# Nanobody design against a CopC domain-containing protein

An arginine on a target loop faces both acidic and basic side chains of the starting nanobody, making it the most distinctive residue of this site. The target is a CopC domain-containing protein from the Terrabacteria group, and the sequence may cover just one domain. All structures and binding outcomes here are computed predictions, and none has been measured.

Target sequence: MWLGLTPPAGAHAFLSGSDPAPEAVLDDLPGAVRLSFSEPVEVNASLFKVYPLAADDDLLRLKAAAGQLVSRVLRQRGDEDQRADAGVAADRGASSEIQILLKEGLAPGPYVVMWRVLSVDTHVTEGFFVFIVQPAGEE

Starting nanobody: DVQLVESGGGLVQPGGSLRLSCAASESISRKEIMAWYRQGPGEQRELVAVIASDGKTIYADSVKGRFTISRDNAKNMVYLLMSNLRPEDTAVYYCNRDLDNPWGQGTQVTVSS

In silico complex, binder last:
Amino acid sequence: MWLGLTPPAGAHAFLSGSDPAPEAVLDDLPGAVRLSFSEPVEVNASLFKVYPLAADDDLLRLKAAAGQLVSRVLRQRGDEDQRADAGVAADRGASSEIQILLKEGLAPGPYVVMWRVLSVDTHVTEGFFVFIVQPAGEE
Amino acid sequence: DVQLVESGGGLVQPGGSLRLSCAASESISRKEIMAWYRQGPGEQRELVAVIASDGKTIYADSVKGRFTISRDNAKNMVYLLMSNLRPEDTAVYYCNRDLDNPWGQGTQVTVSS
Repeated sequence: MWLGLTPPAGAHAFLSGSDPAPEAVLDDLPGAVRLSFSEPVEVNASLFKVYPLAADDDLLRLKAAAGQLVSRVLRQRGDEDQRADAGVAADRGASSEIQILLKEGLAPGPYVVMWRVLSVDTHVTEGFFVFIVQPAGEE
Repeated sequence: DVQLVESGGGLVQPGGSLRLSCAASESISRKEIMAWYRQGPGEQRELVAVIASDGKTIYADSVKGRFTISRDNAKNMVYLLMSNLRPEDTAVYYCNRDLDNPWGQGTQVTVSS
């Protein structure tokens, strides 16, 4: 459940908001993905990635494919050419607001945003969500 | 893939100190996140200490002020200096990178009066 409510102190970091929102359908690719967490995360001890997904009209299959991809690539090293993101915008230390920059020239279609974050309380959590960019004026 | 081998554990009295070592089979980039985890008897594995990609050290509240994580990239080593040990620090300690799954045999630390 992604809510704007603050969880109790000392809890794991949960995604509390994002732009695009999970499962959003957009007309245009954003320049960045913004994530808000329920408590600060240690940016330089965390992993953030965006990957393209193969098109699928069934949202449940798309989310299942995303989960399988995340399990394979979230911790993969040297995958810069396969990713849709260009990394996290320069930031230092702990932050509850993360901006993941997207590469230029990305194609329309579905994408998965994924993370493995270390909270300031030293708990590790992971998550992902998909968003979809529709082709301009086609079908 | 890099293999990580932990050593330096043992039996120690409460209040004592130990230094754990983690030897990497090959060079590890300074930007890789390095961590120590521990798992006590009947407990879930917990994160103990982290060196972030920018070199910042981060500690679980239960060990702050008592444990120090460090690395020596020239020797491909990561260390955990443990001071003022308590019985609740008894666990198998594991070295890890990039917050990945802990693996390997670990090194046993037993704090017993």

Numbering runs sequentially along each chain and follows no antibody scheme. The arginine is target R77, which forms salt bridges with binder E32 in CDR1 and D98 in CDR3 and lies close to binder R97. CDR3 also reaches target R75 and R116, while CDR2 covers target E42, N44, A45 and L118. Each design modifies the baseline, meaning the best sequence so far, and all substitutions are in the binder.

Design 1. A52I+I58P+L99F is predicted to improve binding. In CDR2, I52 keeps alanine's contacts with target N44 and A45 and extends to E42, while P58 stays against E42 but lets go of L118. In CDR3, F99 spreads from target R116 onto L118 and V124, a nonpolar strand surface well suited to an aromatic ring. The backbone hydrogen bond to R116 now comes from binder D98, and binder S53 loses its hydrogen bonds to target N44. Broader nonpolar packing plausibly outweighs the losses, though no single substitution can be credited. All three enter the baseline.

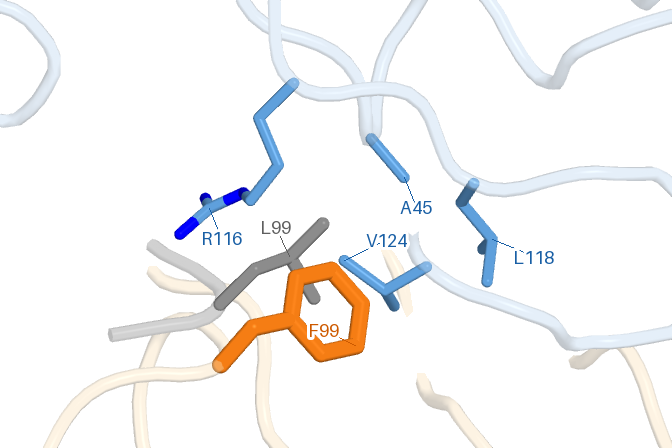
L99F beside target A45, R116, L118 and V124, with the old side chain in gray, the new one in orange and target residues in blue. These views use one predicted model apiece and draw its polar contacts as dashes; the text follows the consensus of the predictions, so the two can differ.

Design 2. V50L+D54A+K56N ranks far lower, and the binder can no longer be placed reliably on the target. In the baseline, these CDR2 positions supply packing on target L118, a hydrogen bond to N44 and a salt bridge with E42, respectively. Alanine cannot make that side-chain hydrogen bond, asparagine has no charge to offer E42, and leucine changes the shape presented to L118. Any of these could contribute, and the baseline stands.

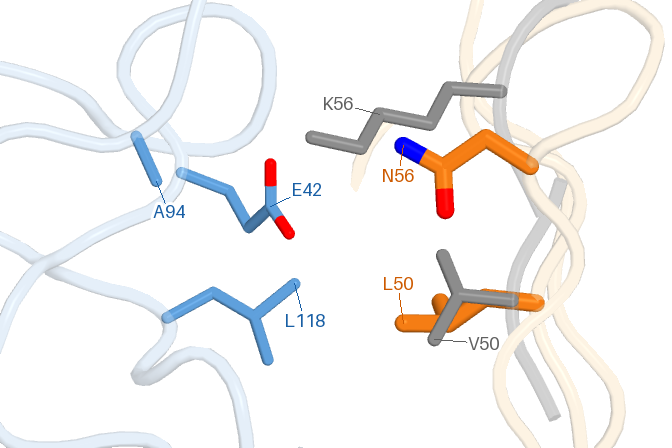
K56N and V50L with target E42, A94 and L118.

Design 3. I33V+I52V is expected to be a much weaker binder, with no dependable model of the complex. Baseline I33 in CDR1 rests on target A45, and I52 spans E42, N44 and A45. Each valine removes only a methyl group, but both trim the packing around A45. Size alone is an incomplete explanation, since the starting design docks with a still smaller alanine at 52. Neither valine is kept.

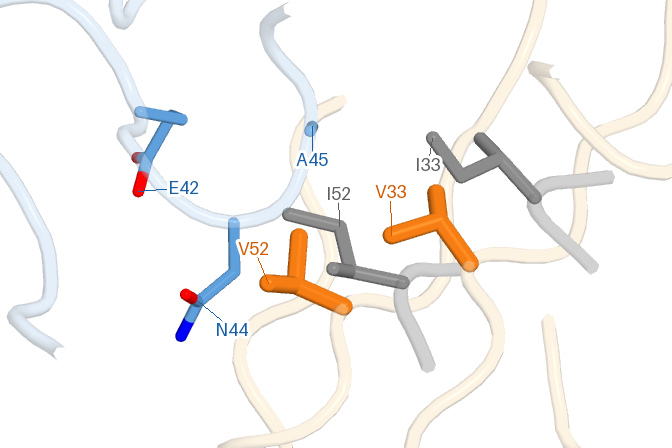
I52V and I33V near target E42, N44 and A45.

Design 4. D54H+D98Q scores below the baseline. Histidine only grazes target N44, where aspartate made a hydrogen bond. Q98 keeps the backbone hydrogen bond to target R116 and still lies against R77, but its neutral amide cannot form a salt bridge. The loss of these polar interactions is the likely cost, so both aspartates stay.

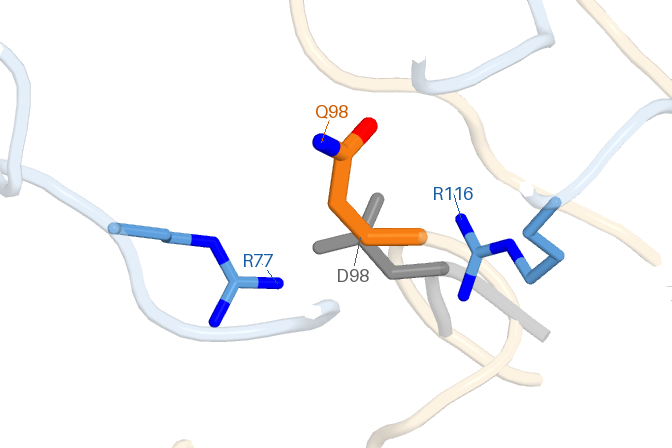
D98Q with target R77 and R116.

Design 5. I33L+S53A is predicted to impair binding severely, leaving the binding mode unresolved. Leucine has the bulk of isoleucine but branches farther from the backbone, which may fit less well against target A45. Baseline S53 only brushes target N44, so its contacts do little to explain so large a drop. The baseline is unchanged.

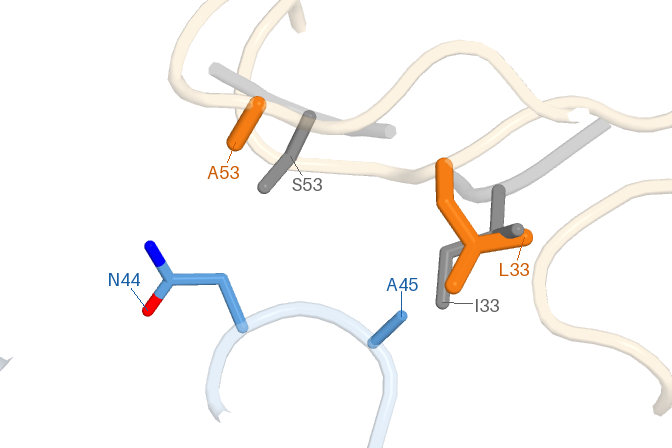
I33L and S53A alongside target N44 and A45.

Design 6. D98T+D100T ranks much lower and yields no trustworthy pose. The original CDR3 aspartates pair with target arginines, D98 with R77 and D100 with R75. Threonine can hydrogen bond but carries no charge, so the loop probably loses its electrostatic match to this basic patch. Its β-branch could also alter the loop's shape. Both substitutions are dropped.

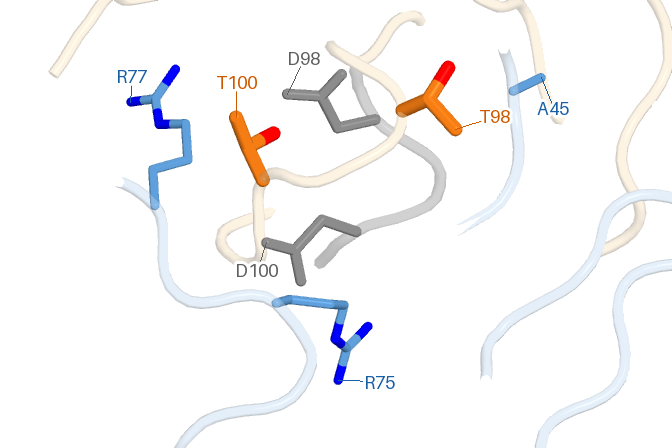
D98T and D100T with target A45, R75 and R77.

Design 7. K56R+Y59F is expected to be a stronger binder. R56 preserves lysine's salt bridge and packing with target E42 and adds contact with G93. Its broad, flat guanidinium group can pair with a carboxylate while lying against a neighboring loop. F59, like the tyrosine before it, makes only glancing contact, now with target V120 and D121 as well as T122. The contacts suggest that arginine matters more, and both substitutions join the baseline.

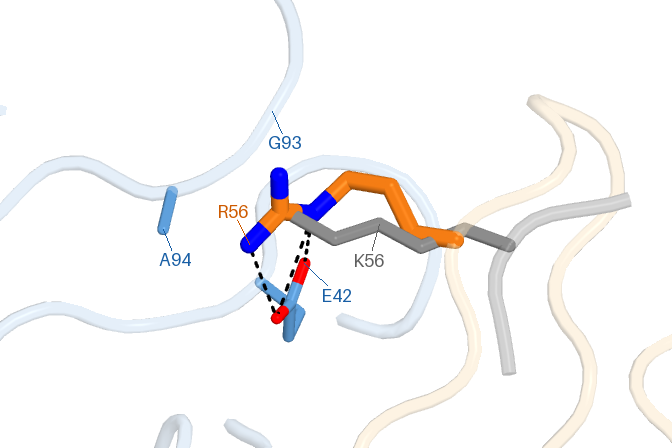
K56R with target E42, G93 and A94.

Design 8. F59Y+F99D ranks lower. Restoring tyrosine leaves the light contacts of position 59 as they were. D99 forms salt bridges with target R75 and R116, but gives up the ring's packing on R116 and L118, and binder D98 loses its backbone hydrogen bond to R116. Exposed salt bridges compete with water and may repay less than nonpolar packing does, even among arginines. The baseline keeps both phenylalanines.

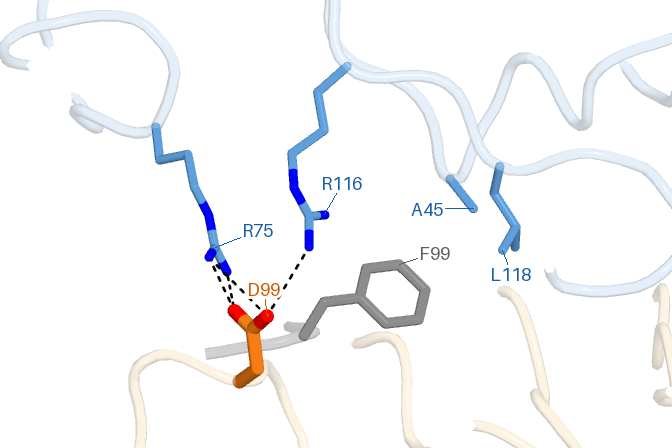
F99D among target A45, R75, R116 and L118.

Design 9. I52Y+D54G scores far below the baseline, and its placement on the target is uncertain. Tyrosine may be too large for the space I52 fills against target E42, N44 and A45. Glycine removes the side chain that packs and hydrogen bonds with N44, and could also loosen CDR2. These effects cannot be separated, and neither substitution is carried forward.

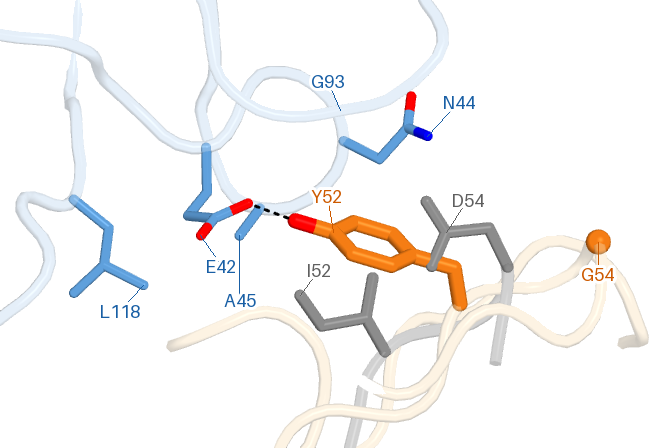
I52Y and D54G with target E42, N44, A45, G93 and L118.

Design 10. D54L+D98Q is predicted to impair binding. L54 leaves target N44 for R92, and Q98 touches R77 with neither the salt bridge nor the backbone hydrogen bond to R116. Other residues partly compensate, as binder S53 hydrogen bonds to N44 and D100 pairs with R77. However, binder E32 loses its own bridge to R77, and F99 comes off R116. As in design 4, the original aspartates appear to hold the interface together better, and they remain.

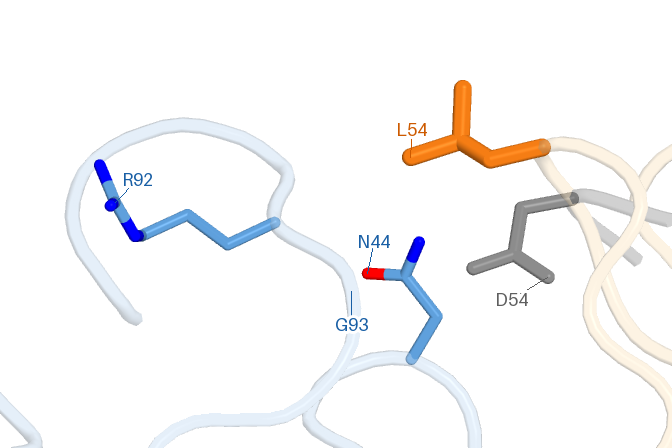
D54L near target N44, R92 and G93.

Design 11. V50Y+D54E is expected to be a far weaker binder, and no convincing docking emerges. Compact V50 sits against target L118, where a tyrosine ring could crowd the interface. Glutamate keeps the charge of D54 but holds it one carbon farther out than the group that bonds to target N44. Crowding at 50 would also fit design 2, though both designs alter 54 too. The baseline holds.

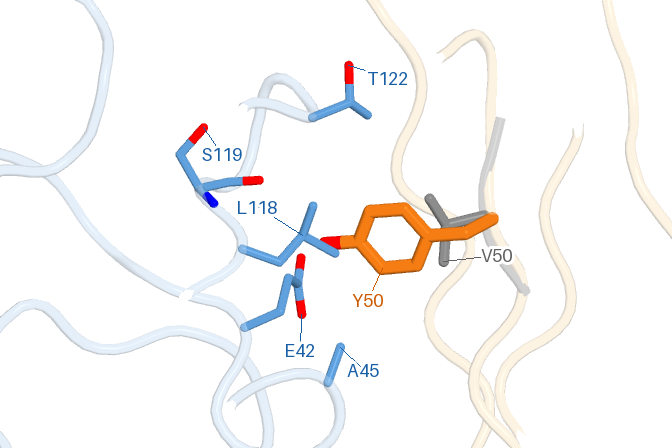
V50Y laid onto the baseline's pose, with target E42, A45, L118, S119 and T122.

Design 12. I33T+N101P scores above the baseline. T33 only skims target N44 and A45, giving up the firmer packing of isoleucine on A45. Position 101 in CDR3 has no lasting target contact as either residue, although neighboring D100 gains packing on target R75. The contacts do not explain the improvement well, but proline may steady CDR3. Because threonine is about the size of valine, the result also suggests that lost bulk at 33 was not the main problem in design 3. Both substitutions pass into the baseline.

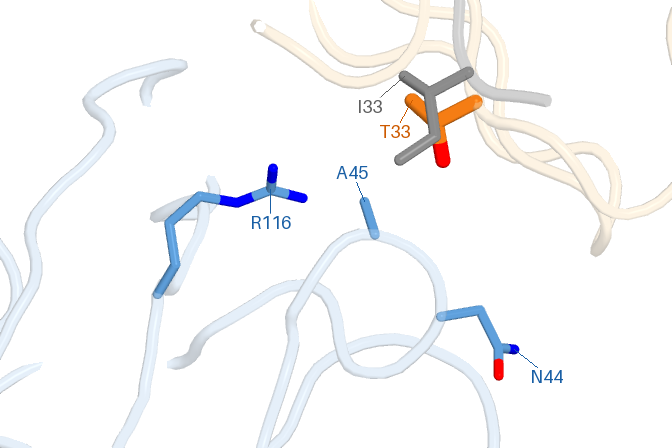
I33T with target N44, A45 and R116.

Design 13. D54E+D98Y ranks far lower. E54 reproduces aspartate's hydrogen bond and packing with target N44, along with its closeness to the like-charged E42. Y98 abandons the R77 salt bridge and the R116 backbone hydrogen bond to lie on target A45 and L118. Binder F99 loses L118 and V124 and rests against the binder's own L47, while D100 loses packing on target R75. The likeliest reading is that tyrosine both removes a useful charge and displaces F99. The design is set aside.

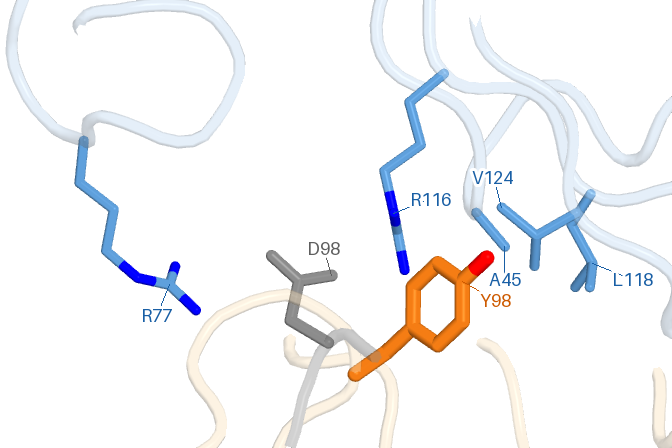
D98Y with target A45, R77, R116, L118 and V124.

Design 14. F59M+D100S leaves predicted binding about the same. Methionine grazes target T122 just as phenylalanine does, and serine replaces the salt bridge and packing at target R75 with a hydrogen bond. Unless the two effects cancel, a small neutral partner is enough for R75, which points toward D98T as the larger problem in design 6. With no clear gain, the baseline stays.

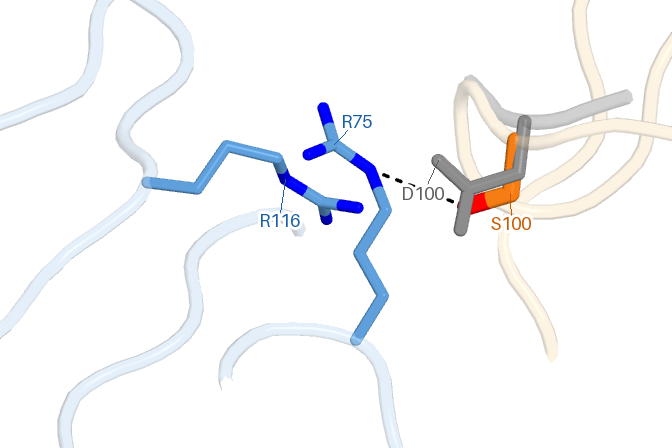
D100S beside target R75 and R116.

Design 15. T33W+P58N is predicted to impair binding sharply, with no well-defined complex. Tryptophan puts a large ring system where threonine only skims target N44 and A45, so crowding is plausible. Asparagine replaces the proline that lies against target E42 with a more polar, flexible residue. Either could be responsible, and neither is adopted.

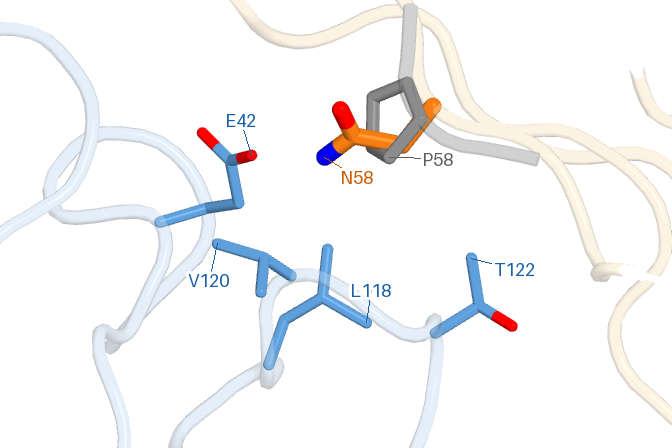
P58N laid onto the baseline's pose, with target E42, L118, V120 and T122.

Design 12 is the best overall. It carries I33T+A52I+K56R+I58P+Y59F+L99F+N101P, ranks far above the starting nanobody and has a confidently predicted interface.

Final nanobody: DVQLVESGGGLVQPGGSLRLSCAASESISRKETMAWYRQGPGEQRELVAVIISDGRTPFADSVKGRFTISRDNAKNMVYLLMSNLRPEDTAVYYCNRDFDPPWGQGTQVTVSS

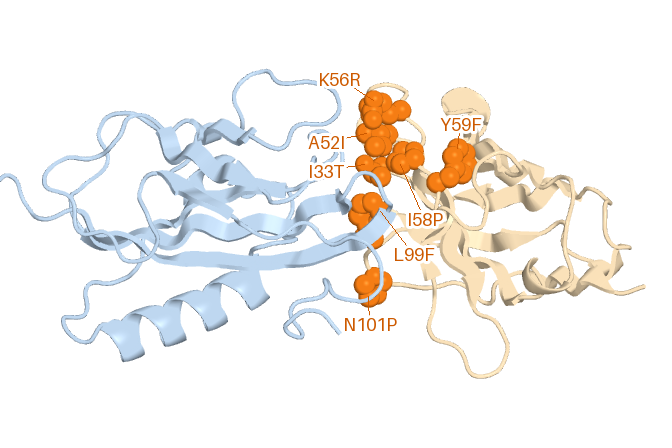
The final complex, with the target in pale blue, the binder in pale orange and side chains that differ from the start as orange spheres.

On this target, the predictions favor nonpolar packing flanked by well-placed polar groups. In CDR3, they favor phenylalanine at 99 over target A45, R116, L118 and V124, and aspartate at 98, which bridges to R77 and hydrogen bonds through its backbone to R116. Binder E32 also pairs with R77. In CDR2, they favor compact valine at 50 against L118, isoleucine at 52 across E42, N44 and A45, aspartate at 54 for N44, and arginine at 56 for E42. Threonine at 33 and proline at 58 and 101 accompany predicted gains, while 59 and 100 appear more tolerant.

The predictions argue against large aromatics at 33, 50, 52 or 98, against trading the ring at 99 for a charge, and against replacing D54 or D98. Every design combines substitutions, so these preferences for individual positions remain inferences.